# Reading an antibody interface on a MIP18 family-like domain, change by change

The target is a MIP18 family-like domain-containing protein from Bacteroidota, and the binder is an antibody Fv.

Target sequence: MNTIFDLAQRITKVEHPYIKNSLTNLGIVTDIDLEDDLVQLEFVWPFPNIPIREELIASIENVVNDLGFKLSFTERIMTPQEKNEFLVLEKSGWKGKPKA

Starting binder, VH then VL: VH: QVQLVQSGAEVKKPGSSVKVSCKASGGSISDFSIGWVRQAPGQGLEWVGSVFPKFGSTNYARKFQGRVTITADKSSNIAYMELTSLRFEDTAVYYCARDDPSRREGLFFLWANAMDVWGQGTTVTVSS VL: QSALTQPPSASGSPGQSVTISCTGTYNDIGLYNSVSWYQQHAGKVPKLMIFEVNKRLSGVPDRFSGSKSGNTASLTVSGLQAEDEADYYCSSYDLDESELVFGGGTKLTVL

Predicted complex (target, then binder):
Amino acid sequence: MNTIFDLAQRITKVEHPYIKNSLTNLGIVTDIDLEDDLVQLEFVWPFPNIPIREELIASIENVVNDLGFKLSFTERIMTPQEKNEFLVLEKSGWKGKPKA
Amino acid sequence: QVQLVQSGAEVKKPGSSVKVSCKASGGSISDFSIGWVRQAPGQGLEWVGSVFPKFGSTNYARKFQGRVTITADKSSNIAYMELTSLRFEDTAVYYCARDDPSRREGLFFLWANAMDVWGQGTTVTVSS
Amino acid sequence: QSALTQPPSASGSPGQSVTISCTGTYNDIGLYNSVSWYQQHAGKVPKLMIFEVNKRLSGVPDRFSGSKSGNTASLTVSGLQAEDEADYYCSSYDLDESELVFGGGTKLTVL
């Protein structure tokens, strides 16, 4: 059994609620690592103060907690190159308006 | 069909606070964001901040950070803007307006400016 | 600090075309298509005309059109009519600051 493998499988399956793509493939979640019972990763935001920041964090935290781990994370803003790549994926995968 | 009706005019002294209400009808404030825009006499439009009630998220212009609080009560369908430590230059008409994300695409869609329904405005006068 | 830059005034005769510019930066106009245009008649509330650079809100006459080139958005009013006399504001979302910004407004006069 490889616990880091199970963790990676679960985290990479977490999809964006409004974009048909995973948070990892979008570049929003990166640098996943496990130290003892602590999952460490980075959130990379397309711009400051996005409306759904807490919803996105919770979607990852729920997966991590379900596997019996704690989440620790850092945050940064996408570089210009990362923003451009993200915007291409957002446009191609946009699911539509936020749901209630 | 959505309509926004704001509370009445206010006259305030410097250093006090004002709280303006914005009641939605014909739709739920959980389905869109409410932005607050002000216009001083003879001046242009200035964004104060917004709330997205579904997410409980707010976004404030840095000019107002620390003096403004924008809230929404989903059960009453009312949004509020409170501005504290009032100054003479806060004299303006304050508008609430709907930003309906269903008209747009993409992540900017959630904060993008497309305010298609406006309240009638609330005149706030700050005088000594 | 600085809002989007618009000319303070513009004018044209009935039937002519007038173009109002709105200049910003890469981060508020160039990067993403979030420009909106508002019309405000004297004593009235603002009315959304154009969003996402070039999309007309339902009910807006097709003589109103929007475009963007680089960091400059433009509103063109063709077939100018007397009721087009109003103040016009552009707005856009500044991606770096996460703020909505307005232009200073343009008073359009119909001669």

Binder residues carry the prefix H: or L:, while target residues have none. Numbers run sequentially along each chain. The structures are models, and the binding outcomes were likewise computed from predicted interfaces; nothing here has been measured.

The modelled site joins a loop, F47 to I52, to a helical face carrying K83, F86, L87 and E90, with W94 nearby. It is mostly greasy, with polar backbone and a few charges at its edges. In the starting model, CDR-H2 and CDR-H3 covered much of the loop. L:Y32 in CDR-L1 lay on L87 and hydrogen-bonded to E90, and the side chain of L:S98 in CDR-L3 hydrogen-bonded to the backbone of P48.

## 1. H:F52->M + H:L110->I + L:Y32->W

H:F52, in CDR-H2, had no lasting contact. H:L110, in CDR-H3, rested against P51 and P98, and L:Y32 held L87 and E90.

Predicted binding was reduced, so the start remained the running best. The model gave no reliable placement, so new contacts cannot be read. One possible factor is that tryptophan is bulkier than tyrosine and lacks its hydroxyl.

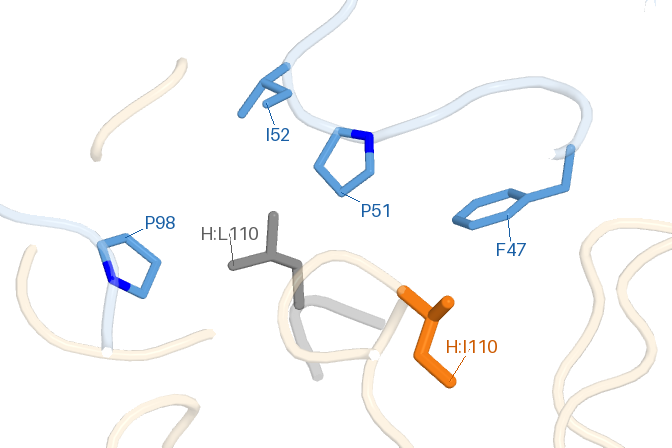
Close-up of H:L110->I near F47, P51, I52 and P98, with the old side chain gray, the new one orange and the target blue. These views use one predicted model apiece and draw its polar contacts as dashes; the text counts only contacts that most of the models share.

## 2. H:L107->M + H:F109->L + H:N113->T

All three sit in CDR-H3. H:L107 lay on F86 and its backbone hydrogen-bonded to E90; the other two had no lasting contact.

This variant outperformed the start in silico and became the running best, carrying all three changes forward. H:M107 only grazed E90 and W94, H:L109 brushed F47, P51 and I52, and H:T113 touched nothing. These light contacts do not explain the gain.

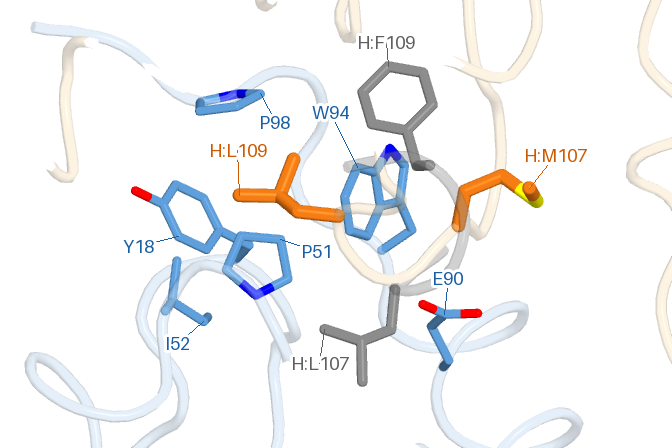
Close-up of H:F109->L and H:L107->M with Y18, P51, I52, E90, W94 and P98.

## 3. L:Y26->L + L:Y32->R + L:L95->F

L:Y26, in CDR-L1, hydrogen-bonded to N84. L:Y32 paired an L87 contact with its E90 hydrogen bond, and L:L95, in CDR-L3, lay on F47.

The modelled interaction got weaker, and the changes were dropped. L:R32 kept L87 but not the bond to E90, L:L26 touched nothing, and L:F95 stayed on F47. L:L31 also lost L87. The missing polar contacts probably contributed.

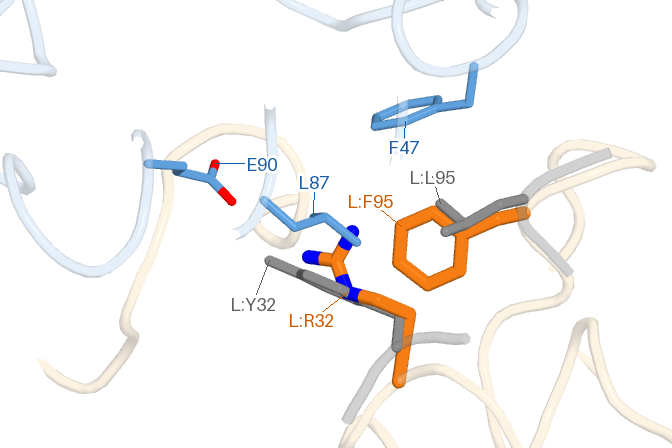
Close-up of L:L95->F and L:Y32->R with F47, L87 and E90.

## 4. H:F108->W + L:Y93->F + L:S98->F

In the running best, H:F108 in CDR-H3 touched H16 and I52. In CDR-L3, L:Y93 lay on F47, and L:S98 contacted P48 and hydrogen-bonded to its backbone.

Predicted binding fell, leaving the running best in place. H:W108 moved to P46, I50 and F86, and L:F98 covered F47, P48 and N49, while L:F93 lost its contact. H:E105 gained W94, but the backbone bond from H:T58 to N49 disappeared. Phenylalanine cannot replace serine's hydrogen bond, which may have outweighed the added greasy contact.

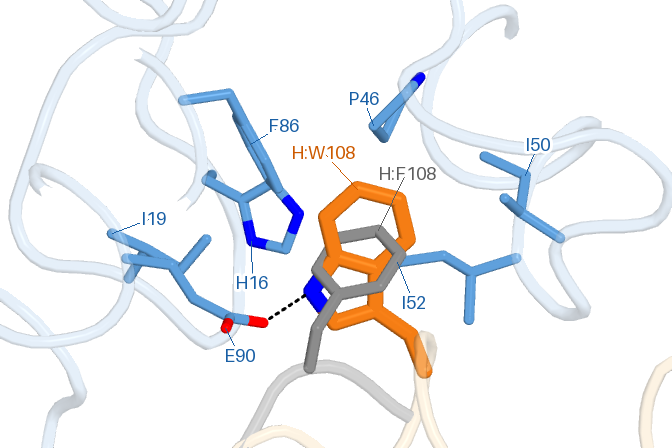
Close-up of H:F108->W with H16, I19, P46, I50, I52, F86 and E90.

## 5. H:S102->D + L:L95->V

H:S102, in CDR-H3, touched K97, a positively charged residue. L:L95 lay on F47.

This variant underperformed the running best in silico, and neither change was kept. H:D102 formed a salt bridge with K97, and L:V95 still reached F47. The pose shifted: H:L110 gained Y18, P51 and I52, while H:F52 lost P51 and L:S98 lost its packing on P48. The contacts do not settle why the result was worse.

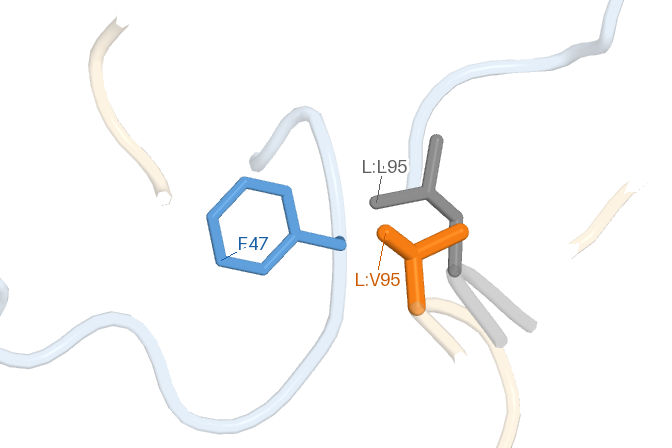
Close-up of L:L95->V beside F47.

## 6. H:N59->H + L:Y32->V + L:S98->M

H:N59, in CDR-H2, hydrogen-bonded to N49. L:Y32 bridged L87 and E90, and L:S98 held the backbone of P48.

Predicted binding was sharply reduced, and the running best stood. No trustworthy pose emerged. Valine and methionine cannot make the side-chain hydrogen bonds of the residues they replaced, a likely part of the loss.

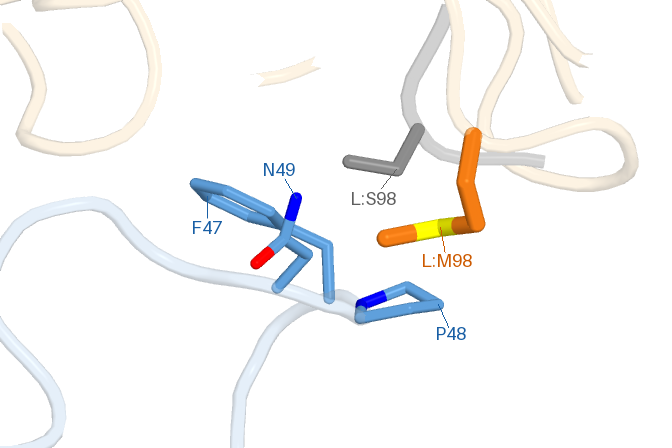
Close-up of L:S98->M near F47, P48 and N49.

## 7. H:F108->I + L:D96->E

H:F108 touched H16 and I52. L:D96, in CDR-L3, was only loosely near P48 and K83.

The modelled interaction got stronger, so both changes joined the running best. H:I108 settled against F47 and I50, while L:E96 merely skimmed P48. In the shifted pose, H:F55 gained E55, H:E105 gained W94 and H:M107 gained P46. H:F52 and H:S57 lost packing on P51, and H:T58 lost its backbone bond to N49. A compact greasy side chain may suit F47 and I50, but the two changes were not separated.

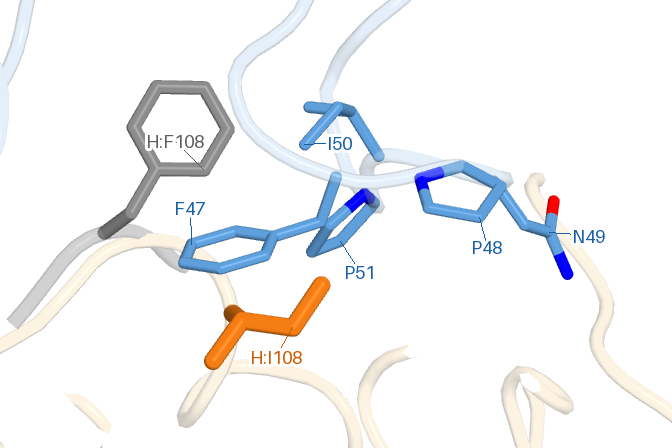
Close-up of H:F108->I with F47, P48, N49, I50 and P51.

## 8. H:G106->D + L:Y32->F + L:Y93->H

H:G106, in CDR-H3, sat lightly beside E90 and W94. L:Y32 covered F47 and L87 and hydrogen-bonded to E90. L:Y93 now had no lasting contact.

Predicted binding dropped steeply, and the running best was unchanged. L:F32 kept L87 but lost F47 and the E90 bond; H:D106 stayed near E90, and L:H93 touched nothing. The pose shifted, costing H:F55 its E55 contact and H:M107 its P46 contact. H:S57 and L:S98 gained packing on P51 and P48, and H:E105 exchanged packing on W94 for a backbone hydrogen bond. Losing tyrosine's hydroxyl is one plausible cause.

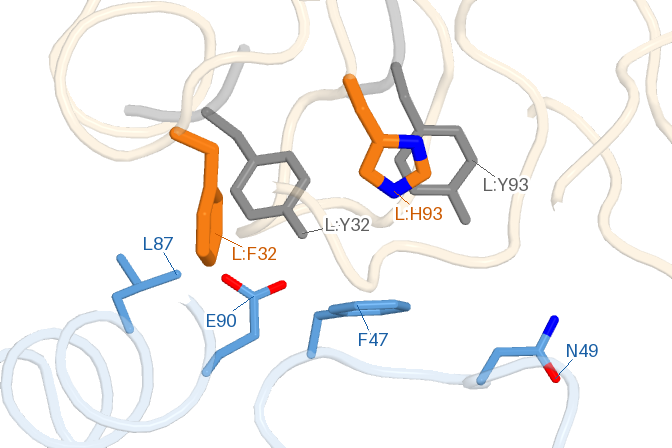
Close-up of L:Y32->F and L:Y93->H with F47, N49, L87 and E90.

## 9. H:F52->L + H:S57->T

Both positions are in CDR-H2. H:F52 touched the target's I52, and the side chain of H:S57 hydrogen-bonded to the backbone of P51.

Predicted binding was essentially unchanged, so the running best was retained without these changes. H:L52 moved to P51, H:T57 preserved the hydrogen bond, and H:M107 lost W94. Threonine retains serine's hydroxyl, which fits the small effect.

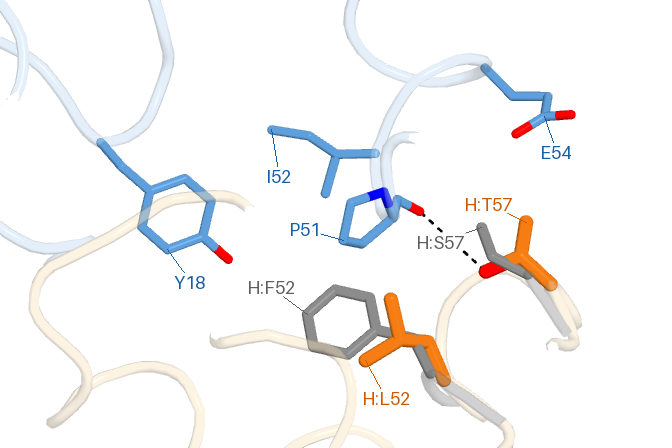
Close-up of H:S57->T and H:F52->L with Y18, P51, I52 and E54.

## 10. H:S30->R + H:M107->A + L:S98->V

H:S30, in CDR-H1, touched nothing. H:M107 reached H16, P46, I50, I52, F86 and W94, with a backbone bond to E90. L:S98 held the backbone of P48.

The modelled interaction became much weaker, and all three changes were discarded. H:A107 kept its backbone bond but touched only Y18 and W94; H:R30 found no contact, and L:V98 lay on P48 without the hydrogen bond. The pose shifted. H:S57 gained P51, H:I108 gained F86 and a backbone bond to E90, and H:F55 lost E55. Alanine is too short to replace methionine's broad greasy contact, a probable contributor.

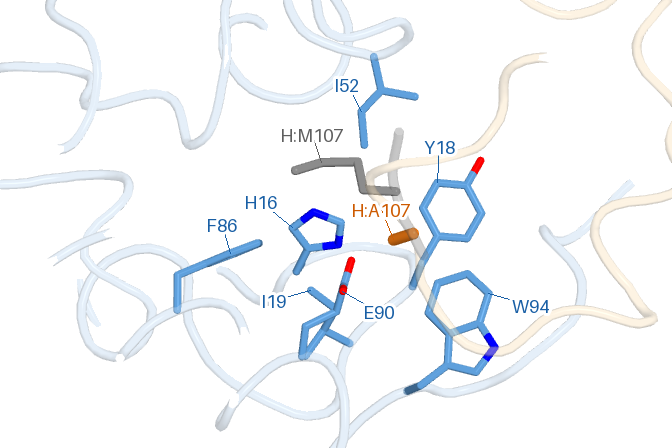
Close-up of H:M107->A with H16, Y18, I19, I52, F86, E90 and W94.

## 11. H:D31->E + H:S57->G + H:S102->R

H:D31, in CDR-H1, brushed A100. H:S57 hydrogen-bonded to the backbone of P51, and H:S102 sat lightly by K97.

In silico, this variant was about level with the running best, which was kept. H:E31 and H:G57 had no lasting contact. H:R102 lay against K97 despite their like charges, and H:M107 lost W94. The H:S57 hydrogen bond therefore seems dispensable, unless another change compensated.

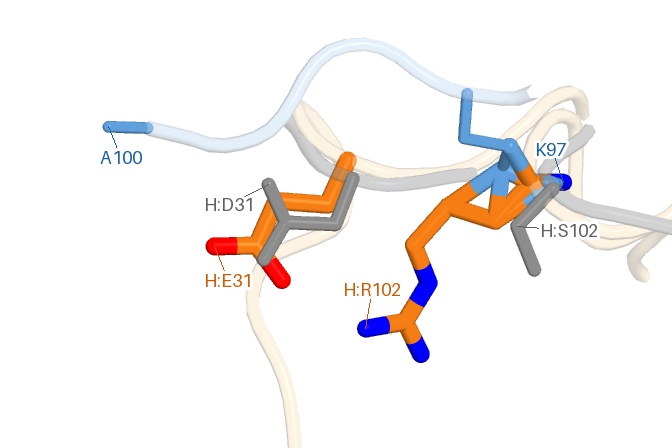
Close-up of H:S102->R and H:D31->E with K97 and A100.

## 12. H:S30->N + H:S57->F + H:R104->V

H:S30 had no contact, H:S57 again held the backbone of P51, and H:R104, in CDR-H3, used its own backbone to hydrogen-bond to W94.

Predicted binding was far lower, and the running best stayed. The model offered no dependable pose. Since glycine at H:57 had cost little, phenylalanine's bulk is a likelier problem there than the lost hydrogen bond, though the other changes may matter.

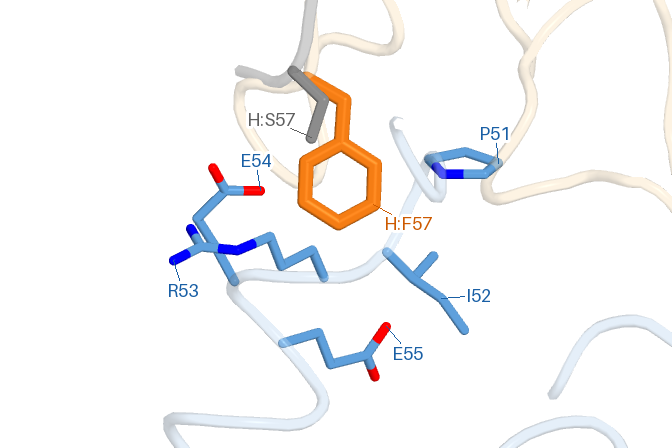
Close-up of H:S57->F near P51, I52, R53, E54 and E55.

## 13. H:G106->Y + H:W111->Q + L:E96->W

H:G106 lightly met E90 and W94. H:W111, in CDR-H3, covered N49, I50 and P51, and its side chain hydrogen-bonded to the backbone of N49. L:E96 skimmed P48.

This variant fell far short of the running best in silico, so nothing was adopted. Again, no pose could be trusted. Glutamine can hydrogen-bond but lacks tryptophan's broad aromatic surface, which may explain part of the drop.

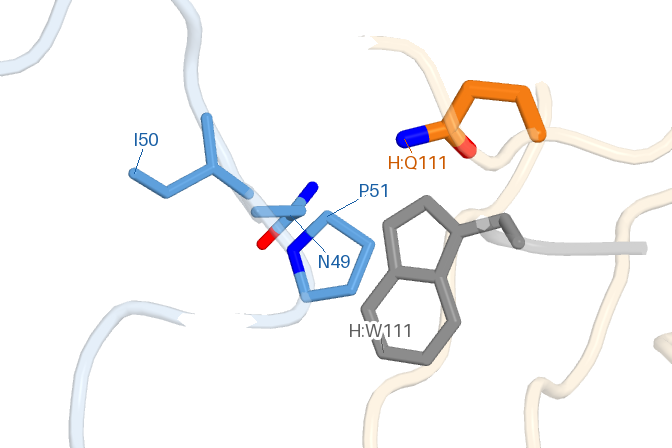
Close-up of H:W111->Q with N49, I50 and P51.

## 14. H:F52->L + H:S57->T + H:M115->L

The first two changes repeated variant 9, at residues touching I52 and the P51 backbone. The addition, H:M115 in CDR-H3, had no lasting target contact.

Predicted binding improved, and all three changes entered the running best. H:L52 lay on P51, H:T57 only skimmed P51 and E54, H:L115 touched nothing, and H:M107 lost W94. Comparison with variant 9 points to H:M115->L as the source of the gain, but the contacts do not show how.

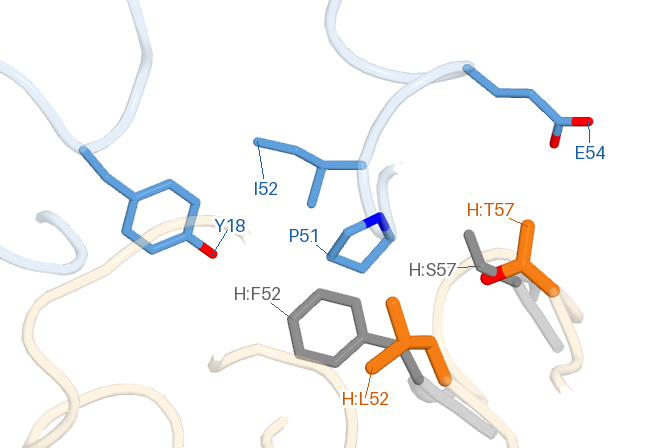
Close-up of H:F52->L and H:S57->T with Y18, P51, I52 and E54.

## 15. H:L52->I + H:L110->S + L:Y32->W

H:L52 rested on P51, and H:L110 filled the space by Y18, P51 and I52. L:Y32 covered F47 and L87 while hydrogen-bonding to E90.

The modelled interaction weakened greatly, and the running best was preserved. No reliable placement was found. Serine is smaller and more polar than leucine, a poor match for H:L110's greasy surroundings and perhaps part of the loss.

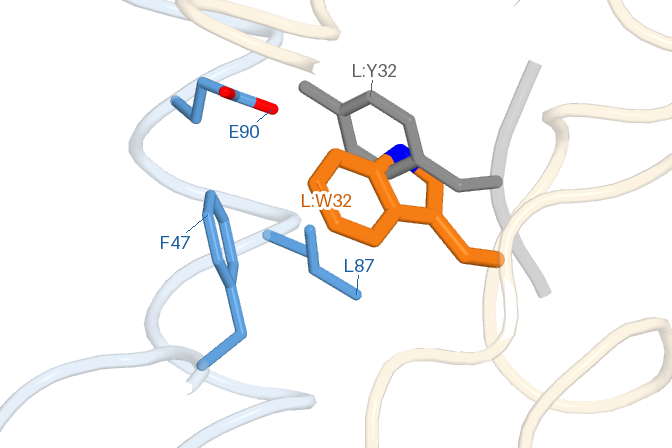
Close-up of L:Y32->W with F47, L87 and E90.

## 16. L:Y32->L + L:S98->L

L:Y32 still joined F47, L87 and E90, and L:S98 still hydrogen-bonded to the backbone of P48.

Predicted binding was much reduced, and the running best held. The pose was unreliable. Leucine can supply greasy contact but neither side-chain hydrogen bond, which is consistent with the loss.

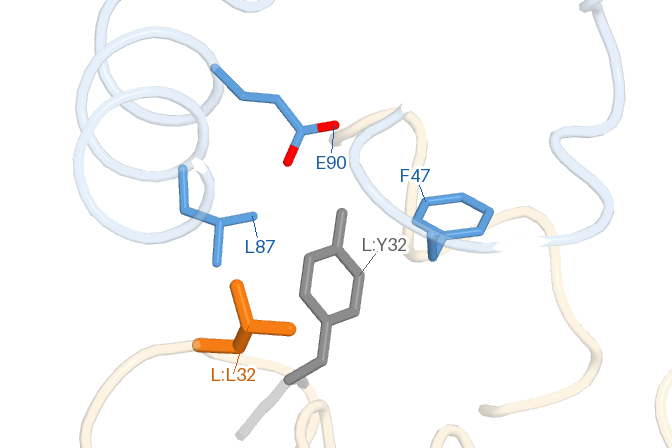
Close-up of L:Y32->L with F47, L87 and E90.

## The overall best

The best design was variant 14, which also carries the changes from variants 2 and 7. Its predicted binding is far better than the start's, with moderate confidence in the modelled interface.

Final binder, VH then VL: VH: QVQLVQSGAEVKKPGSSVKVSCKASGGSISDFSIGWVRQAPGQGLEWVGSVLPKFGTTNYARKFQGRVTITADKSSNIAYMELTSLRFEDTAVYYCARDDPSRREGMILLWATALDVWGQGTTVTVSS VL: QSALTQPPSASGSPGQSVTISCTGTYNDIGLYNSVSWYQQHAGKVPKLMIFEVNKRLSGVPDRFSGSKSGNTASLTVSGLQAEDEADYYCSSYDLEESELVFGGGTKLTVL

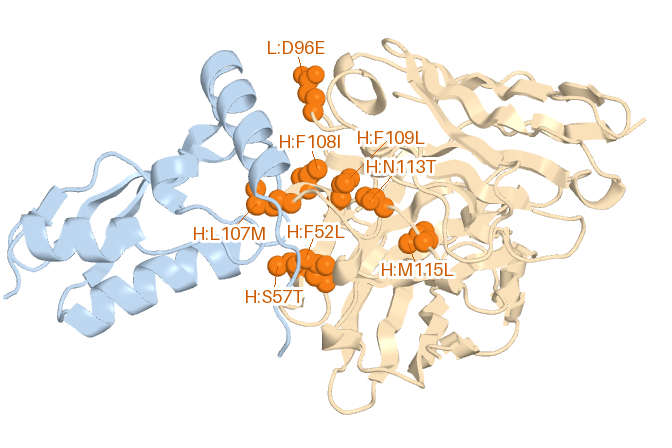
The whole final complex, with the target pale blue, the binder pale orange, and side chains that differ from the start shown as orange spheres.

## What this target wants from a binder

The predictions favor a greasy CDR-H3 centre. H:M107 spans H16, P46, I50, I52 and F86, H:I108 meets F47 and I50, and H:L110 meets Y18, P51 and I52. Flexible or compact aliphatic side chains look suitable here; alanine at H:107, tryptophan at H:108 and serine at H:110 all appeared in weaker variants. H:W111 adds aromatic surface and a hydrogen bond to the N49 backbone, and its one replacement accompanied a large loss.

On the light chain, they favor keeping L:Y32, whose ring meets F47 and L87 and whose hydroxyl can serve E90. Tryptophan, arginine, valine, phenylalanine and leucine all came with losses. L:S98 also looks worth keeping: phenylalanine, methionine, valine and leucine each removed its hydroxyl, and every such variant did worse. L:L95 is best left alone for now, although its F47 contact survived both replacements.

In CDR-H2, leucine at H:52 was accepted, and H:57 tolerated small residues but appeared in a much weaker variant as phenylalanine. H:N59 is a sensible residue to keep for its bond to N49. Near K97, adding a negative charge brought no predicted gain, so a new salt bridge alone is a poor guide.

Most changes were tested in company, so these preferences are provisional. The safest course the predictions suggest is to preserve the greasy centre and the light-chain hydrogen bonds, avoid bulk at H:57, and test uncertain positions one at a time.